Designing a minibinder against histidine triad protein

The starting design is a helical minibinder of 94 residues, and it has no well-defined placement on its target, a histidine triad protein. All structures and changes in binding described here are computed predictions, not experimental observations.

Target sequence: MDQVFAPWRIEWVERSGKNPDVEECVFCELPEWDDDRENRLLAENDHAYVLLNNYPYNPGHAMVIPRAHSGAYGDLDDAALLDHAHLKQRTIDAMDAAFDPDGYNVGLNLGGSAAGGSIDDHLHTHVVPRWSGDNNFMAVISDTKVIVEALEDSYDRLHDAFADQSGATVTDSDDAVSFS

Starting binder sequence: HYAYSYQAEMLARALFKQYKKSGDDPEKLEETIRKLFDQFFDFAKSHKGNPEIYESTARFFESLALEIAREFEENGAPLPDRVIDLIEDFLRRR

In silico complex, binder last:
């Protein structure tokens, strides 16, 4: 009867046409790619970054990802732990400013194993804004062009919210907001 | 304010932007909204044993219908008659 609902269990889908090699981890490579906006990279600090989820549970669903390639939370060193935690805090603050949700689900899947899966081998913390009475409505529209416009709107609003935070460095509206 | 309102507002803005990118094409707008409403009914069918999910989903799409009209009005754009008819048919059927 009691099922722990984990909205972040929506599968991550790798971007087609970029580094499809099964030995490469998309979360390791993505911060090195050009075109932060196109790749949905919102914000970063020295050891972590924030990515807008292409398959959101709700508007604004994002992930906070340590740069270090580790599937084990206990393997992150202190600098990575602190940077990851600080970006989670900044992400929630940005969502408050951008969307004013009623609450949040924050979590990650630990200990899942997949043969050769790079995503299960690289930690990514979901931050999902929630509204009273919501359901996974974004899944209902996920195969329409409307999802693309919704993602662009979410990106713009979150990027502006990150850019307004103390310590933000912004070089271009198409570049991720940097906190160093 | 309304939890459904913000989600519906964002989606209505996305629909309006898509409409403008299509060159104000009323047939493409109608097709897109019809697809969204059809996905509502498919989603509702897959959760038929849970009336709470059905009602919650129906309220969201009612809010979406209202926010689409509001978004077009706020941008000074008339909502095409075909889309008005589609929205009214959805509200009648749900």

Each step alters the running best and is compared with it. Replacements are always in the binder, and the partners they touch belong to the target.

The first step changes Ala3 to Met in a loop and Phe61 to Trp in helix 3. Neither original residue has a reliable contact. Predicted binding is essentially unchanged, so the start remains the running best. Met3 lies against target Ser132, while Trp61 finds no lasting partner.

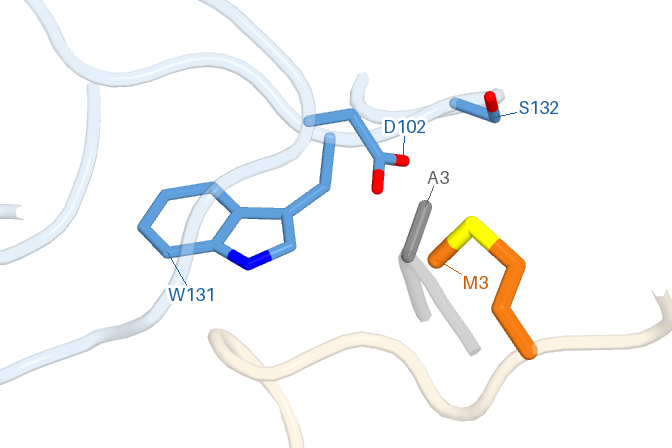
Ala3 to Met near target Trp131 and Ser132, with the old binder overlaid on the new pose; close-ups show old side chains gray, new ones orange and target residues blue. Only one of the repeated predictions is pictured each time, with dashes for its possible hydrogen bonds; the text counts only contacts that most of the models share.

The next step changes Met10 to Phe in helix 1 and Gln39 to Lys in helix 2, again with no defined contacts beforehand. The pair is predicted to boost binding and is kept. Phe10 settles among target Pro59, Met138, Ile147, Ala150 and Leu151, and Lys39 rests on Phe137. A rigid ring plausibly fills that hydrophobic pocket better than flexible methionine, though this step cannot divide the credit.

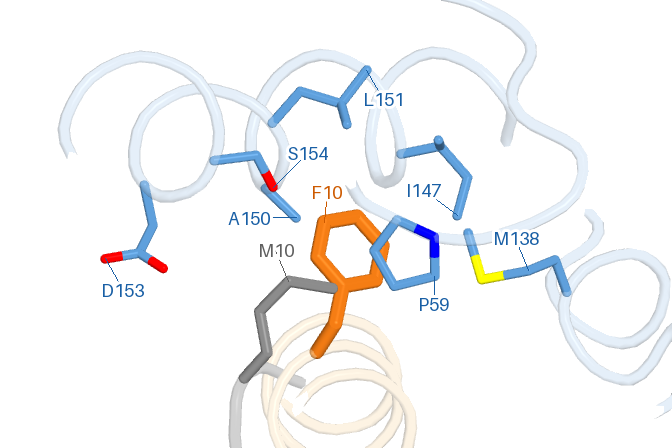
Met10 to Phe among target Pro59, Met138, Ile147, Ala150 and Leu151.

Now come Ala14 to Gly, Lys17 to Arg and Thr57 to Val. Ala14 touches target Ile141, Lys17 touches Glu149, and Thr57 grazes Gly133. The model predicts a boost in binding, and all three carry forward. Arg17 forms salt bridges with target Glu149 and Asp156 and hydrogen bonds to the Glu149 backbone, despite the nearby positive charge of Arg37. Val57 meets Phe137, while Gly14 makes little contact. Both charge pairing and added nonpolar contact may contribute.

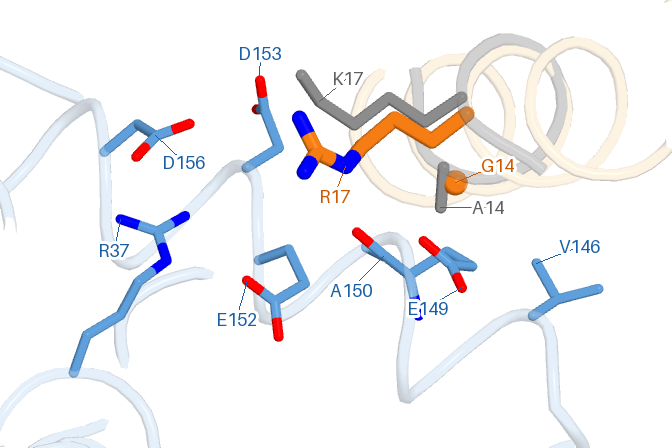
Lys17 to Arg and Ala14 to Gly near target Arg37, Val146, Glu149 and Asp156, with the old binder overlaid on the new pose.

The following step takes Leu15 to Phe and Arg17 to Glu. Leu15 sits on target Val146, and Arg17 holds its salt bridges. Binding is predicted to diminish sharply, and the pair is dropped. Phe15 still reaches Val146, but Glu17 only brushes Glu149. Placing a negative charge against an acidic surface is the likely cause, although the larger ring may also cost something.

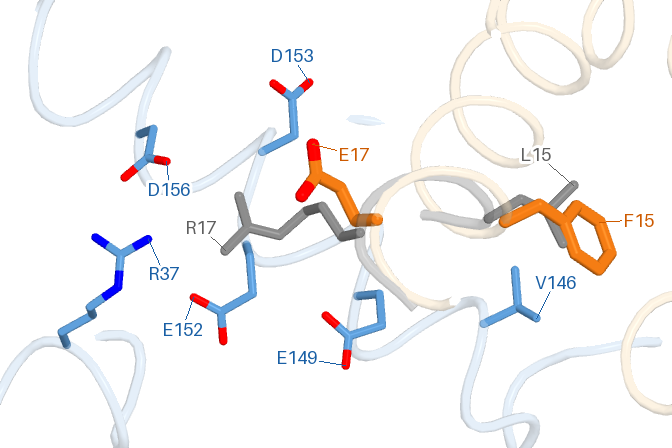
Arg17 to Glu and Leu15 to Phe beside target Val146, Glu149, Glu152 and Asp156.

Next are Arg13 to Trp, Lys21 to Tyr and Ser56 to Met. Arg13 and Lys21 form salt bridges with target Asp153 and Glu149, respectively, and Ser56 skims Phe137. This set is predicted to diminish binding and is not kept. Trp13 contacts target Phe99, Asp153 and Arg157, Met56 contacts Asn135 and Phe137, and Tyr21 has no stable partner. Binder Arg17 shifts its salt bridge from Glu149 to Asp153. The extra packing apparently fails to repay the lost charge pairs.

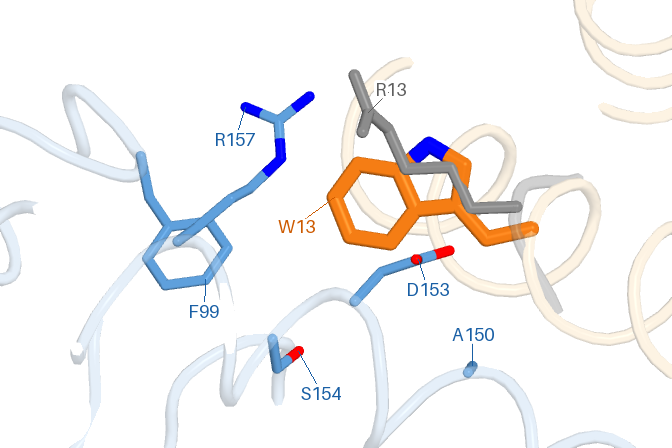
Arg13 to Trp near target Phe99, Asp153 and Arg157.

Another step changes Phe10 to Tyr in the hydrophobic pocket and Arg13 to Leu opposite target Asp153. Predicted binding holds about level, and the running best stands. Tyr10 hydrogen bonds to the backbone of target Ile147 but leaves Met138, and Leu13 touches Asp153 without a salt bridge. Binder Tyr6 gains a hydrogen bond to Asp153, while Arg17 loses its bridge to Glu149. Gains and losses may cancel.

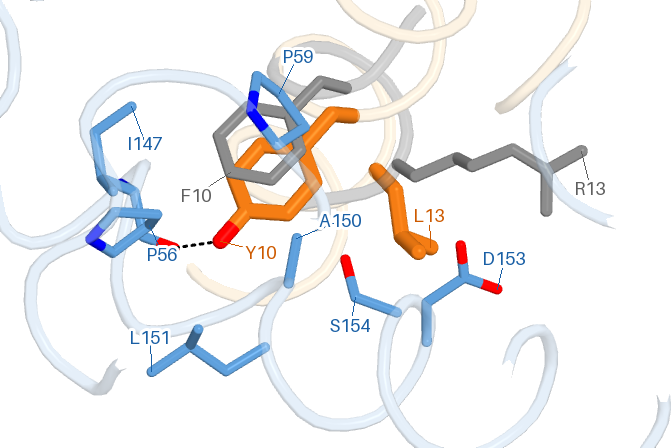
Phe10 to Tyr and Arg13 to Leu with target Pro59, Ile147, Ala150 and Asp153.

A single replacement, Phe10 to Met, removes the ring lying against target Pro59, Met138, Ile147 and Ala150. It is predicted to diminish binding greatly, so Phe10 stays. With methionine, the binder again lacks a dependable placement, even though the other accepted replacements remain. This isolates Phe10 and suggests that its ring anchors the interface.

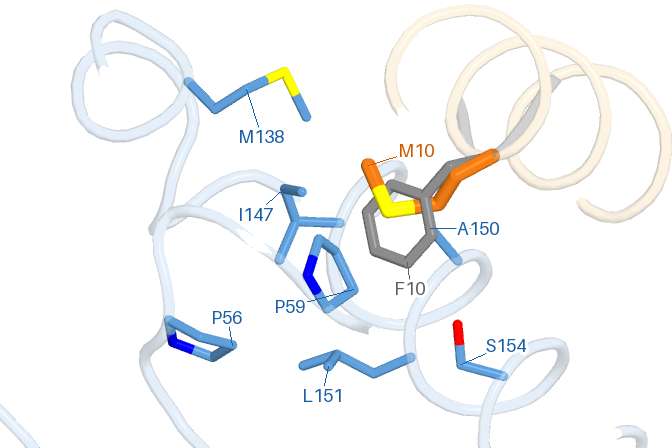
Phe10 to Met among target Pro59, Met138, Ile147 and Ala150.

Gln18 to Ile alters a helix 1 residue that only just reaches target Lys145, Val146 and Glu149. This replacement is predicted to boost binding and joins the running best. Ile18 packs against all three, probably because its branched hydrocarbon suits valine and the nonpolar stems of the charged residues. Binder Leu11 also gains contact with Val146, though Arg17 gives up its bridge to Asp156.

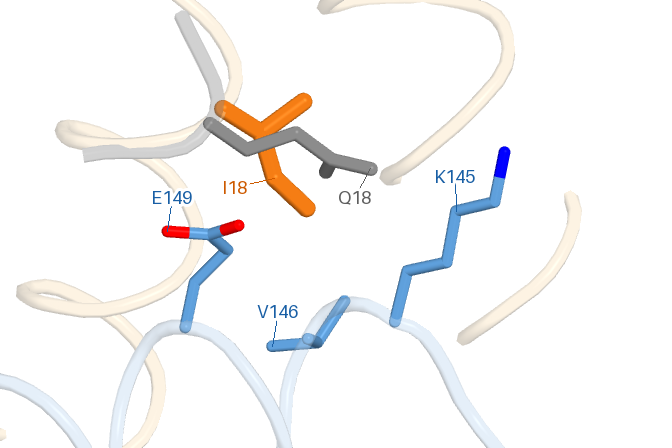
Gln18 to Ile beside target Lys145, Val146 and Glu149.

The next pair is Tyr6 to Gln and Phe10 to Tyr. Tyr6 leans on target Trp131, and Phe10 occupies its pocket. The prediction is diminished binding, and neither is retained. Gln6 still meets Trp131, while Tyr10 loses Ile147 and this time makes no backbone hydrogen bond. An unpaired hydroxyl in the pocket could be costly, but so could losing the ring at position 6.

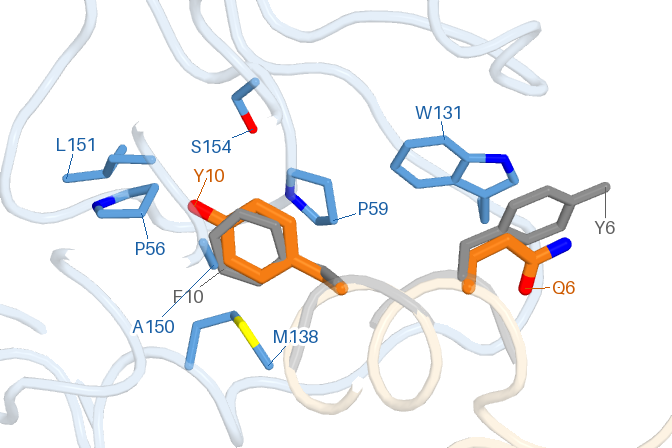
Phe10 to Tyr and Tyr6 to Gln near target Pro59, Trp131, Met138 and Ala150.

A broader step combines Tyr6 to Ala, Thr32 to Ser, Lys35 to Asp and Phe40 to Leu. Tyr6 touches target Trp131, Thr32 grazes Val146, Lys35 has no consistent partner, and Phe40 covers Phe137, Val140 and Ile141. Together they are predicted to boost binding, and all are adopted. Ala6 keeps Trp131, Leu40 keeps Phe137 and Ile141, and Ser32 and Asp35 hardly reach the target. Binder Phe10 regains target Leu151, and binder Lys28 no longer sits near target Lys145. Better seating and less repulsion are possible reasons, but the contacts single out no replacement.

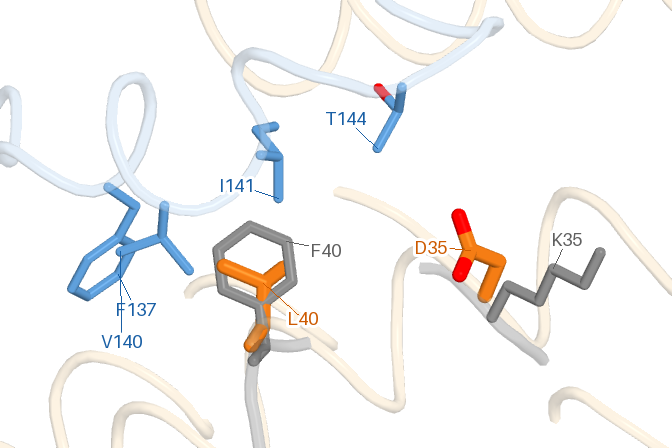
Phe40 to Leu and Lys35 to Asp with target Phe137, Val140, Ile141 and Thr144.

Then come Phe10 to Tyr, Arg17 to Lys, Leu40 to Lys and Phe43 to Ser. Phe10 fills the pocket, Arg17 pairs with target Glu149, and Leu40 and Phe43 share the patch formed by Phe137, Val140 and Ile141. Predicted binding diminishes steeply, and the set is discarded. Tyr10 loses Ile147 and Leu151, Lys17 makes no salt bridge, and Lys40 and Ser43 largely abandon the patch. Weakening several regions at once probably explains the size of the drop.

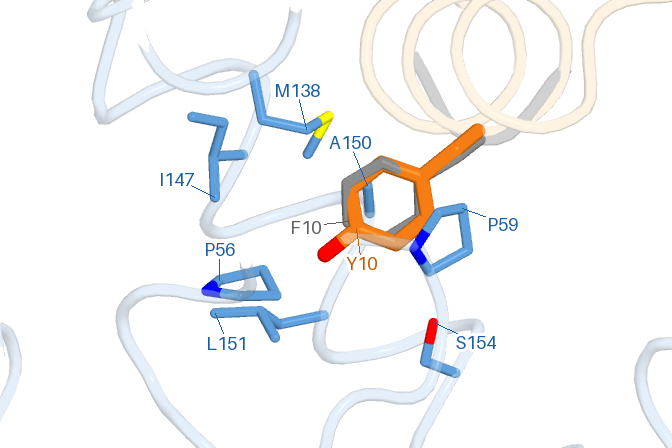
Phe10 to Tyr among target Pro59, Met138, Ile147, Ala150 and Leu151.

The following step makes Ala6 to Trp, Gln7 to His, Leu40 to Ile and Phe60 to Glu. Ala6 touches target Trp131, Gln7 hydrogen bonds to Asn58 and Asn135, and Leu40 and Phe60 both contact Phe137. The combination is predicted to diminish binding strongly and is set aside. Trp6 adds contact with Asp134, but His7 keeps only the hydrogen bond to Asn58, Ile40 loses Ile141, and Glu60 puts a charge against Phe137. The thinner hydrogen bonding and the carboxylate on a nonpolar surface are plausible causes.

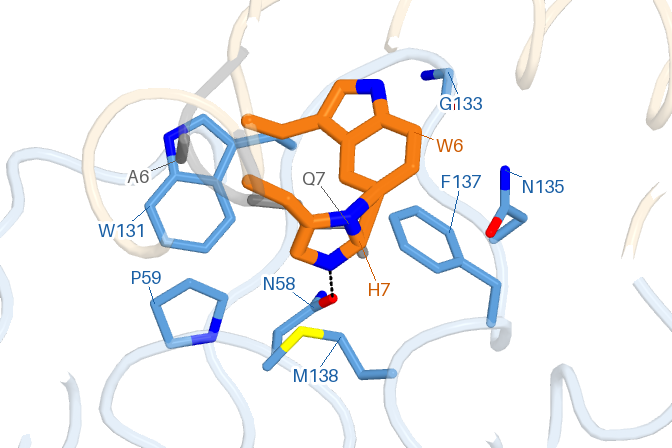
Gln7 to His and Ala6 to Trp near target Asn58, Trp131, Asn135 and Met138.

Leu40 to Asn and Phe43 to Arg change two residues that lie on target Phe137 and also reach Ile141 and Val140, respectively. Binding is expected to diminish, so the running best is unchanged. Asn40 retains only Phe137, while Arg43 leaves that ring, touching Val140 and hydrogen bonding to its backbone. The new bond seems a poor trade for hydrophobic coverage.

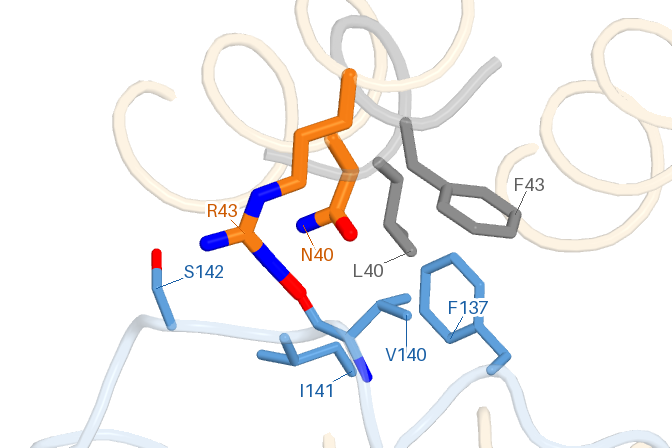
Leu40 to Asn and Phe43 to Arg beside target Phe137, Val140 and Ile141.

Next, Phe43 to His accompanies Ala65 to Leu. Phe43 contacts target Phe137 and Val140, whereas Ala65 has no regular partner on the target. A boost in binding is predicted, and both carry forward. His43 keeps the same partners, Leu65 stays out of contact, and binder Leu36 gains target Val146. Leu65 might adjust packing between the helices, but the contacts do not clearly explain the gain.

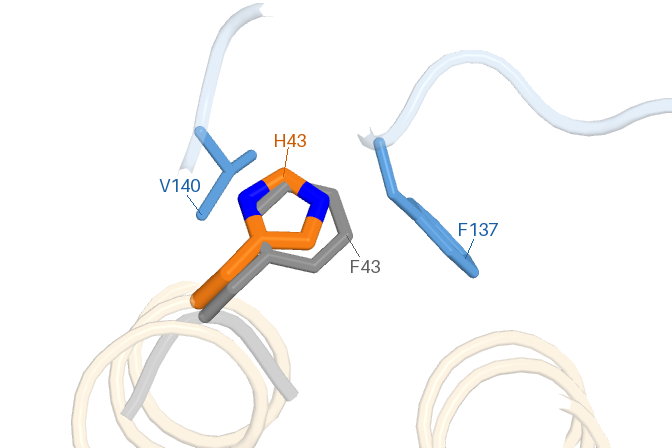
Phe43 to His with target Phe137 and Val140.

Another step brings Ala6 to Ile, Leu11 to Val and Leu40 to Gln. Ala6 meets target Trp131, Leu11 spans Met138, Ile141 and Val146, and Leu40 covers Phe137 and Ile141. The model predicts greatly diminished binding, and none is kept. Ile6 stays on Trp131, but the shorter Val11 scarcely reaches the target. Gln40 leaves Phe137 and hydrogen bonds to the Val140 backbone. Lost nonpolar packing at positions 11 and 40 is a likely explanation.

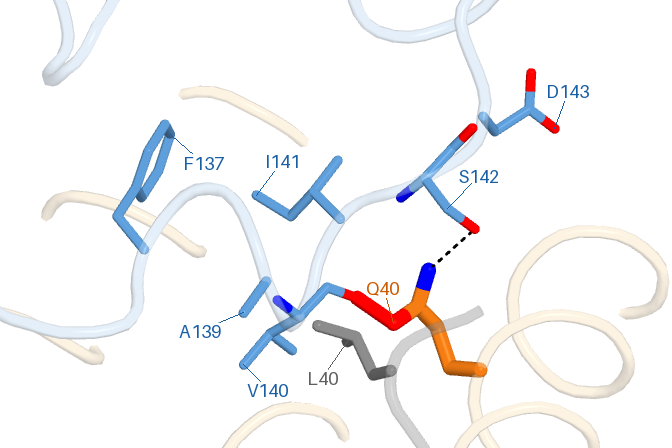
Leu40 to Gln near target Phe137, Val140 and Ile141.

Gln7 to Ile, Asp35 to Glu and Leu36 to Glu come next. Gln7 bonds to target Asn58 and Asn135, Asp35 brushes Thr144, and Leu36 rests on Ile141 and Val146. These replacements are predicted to diminish binding and are dropped. Ile7 contacts Pro59 and Met138, but its side chain cannot hydrogen bond, and both glutamates sit near target Asp143. Repulsion probably adds to the loss of hydrogen bonds and leucine packing.

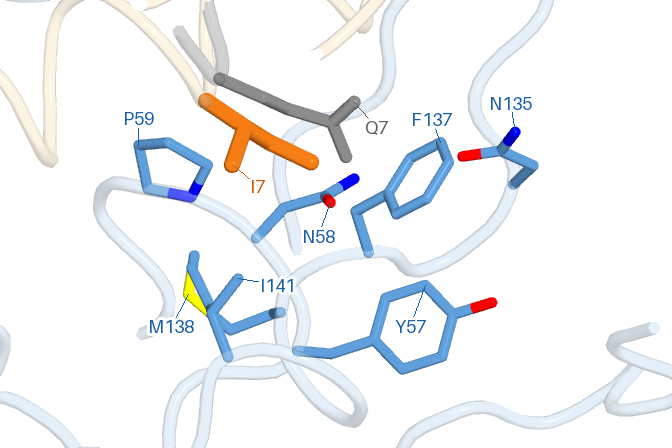
Gln7 to Ile near target Asn58, Pro59, Asn135 and Met138.

The best design overall is the one reached with Phe43 to His and Ala65 to Leu. It also carries Ala6, Phe10, Gly14, Arg17, Ile18, Ser32, Asp35, Lys39, Leu40 and Val57 from earlier steps. It is predicted to bind far better than the start, with a confidently modelled interface.

Final binder sequence: HYAYSAQAEFLARGLFRIYKKSGDDPEKLEESIRDLFDKLFDHAKSHKGNPEIYESVARFFESLLLEIAREFEENGAPLPDRVIDLIEDFLRRR

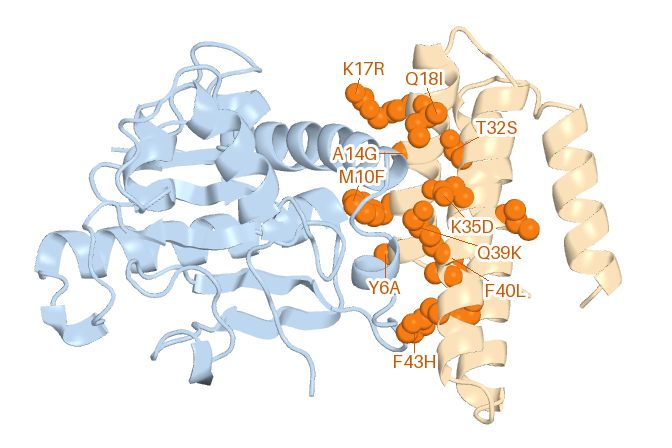
The whole final complex, with the target pale blue, the binder pale orange and side chains that differ from the start as orange spheres.

The predictions favor an aromatic anchor at binder position 10, in the pocket of target Pro59, Met138, Ile147 and Ala150. Phenylalanine is best supported, tyrosine appears in no improved design, and methionine loses the placement. Around it, they favor nonpolar Leu11, Ile18, Leu36, Leu40, Val57 and Phe60, with a ring at position 43, covering target Phe137, Met138, Val140, Ile141 and Val146. They also favor Gln7 for hydrogen bonds to target Asn58 and Asn135, and positive side chains at 13, 17 and 21 facing Glu149 and Asp153. They weigh against acids at 17, 36 or 60, polar side chains at 40 and a shorter one at 11. Only Phe10 and Ile18 are tested alone, so the other preferences are inferences from combined replacements.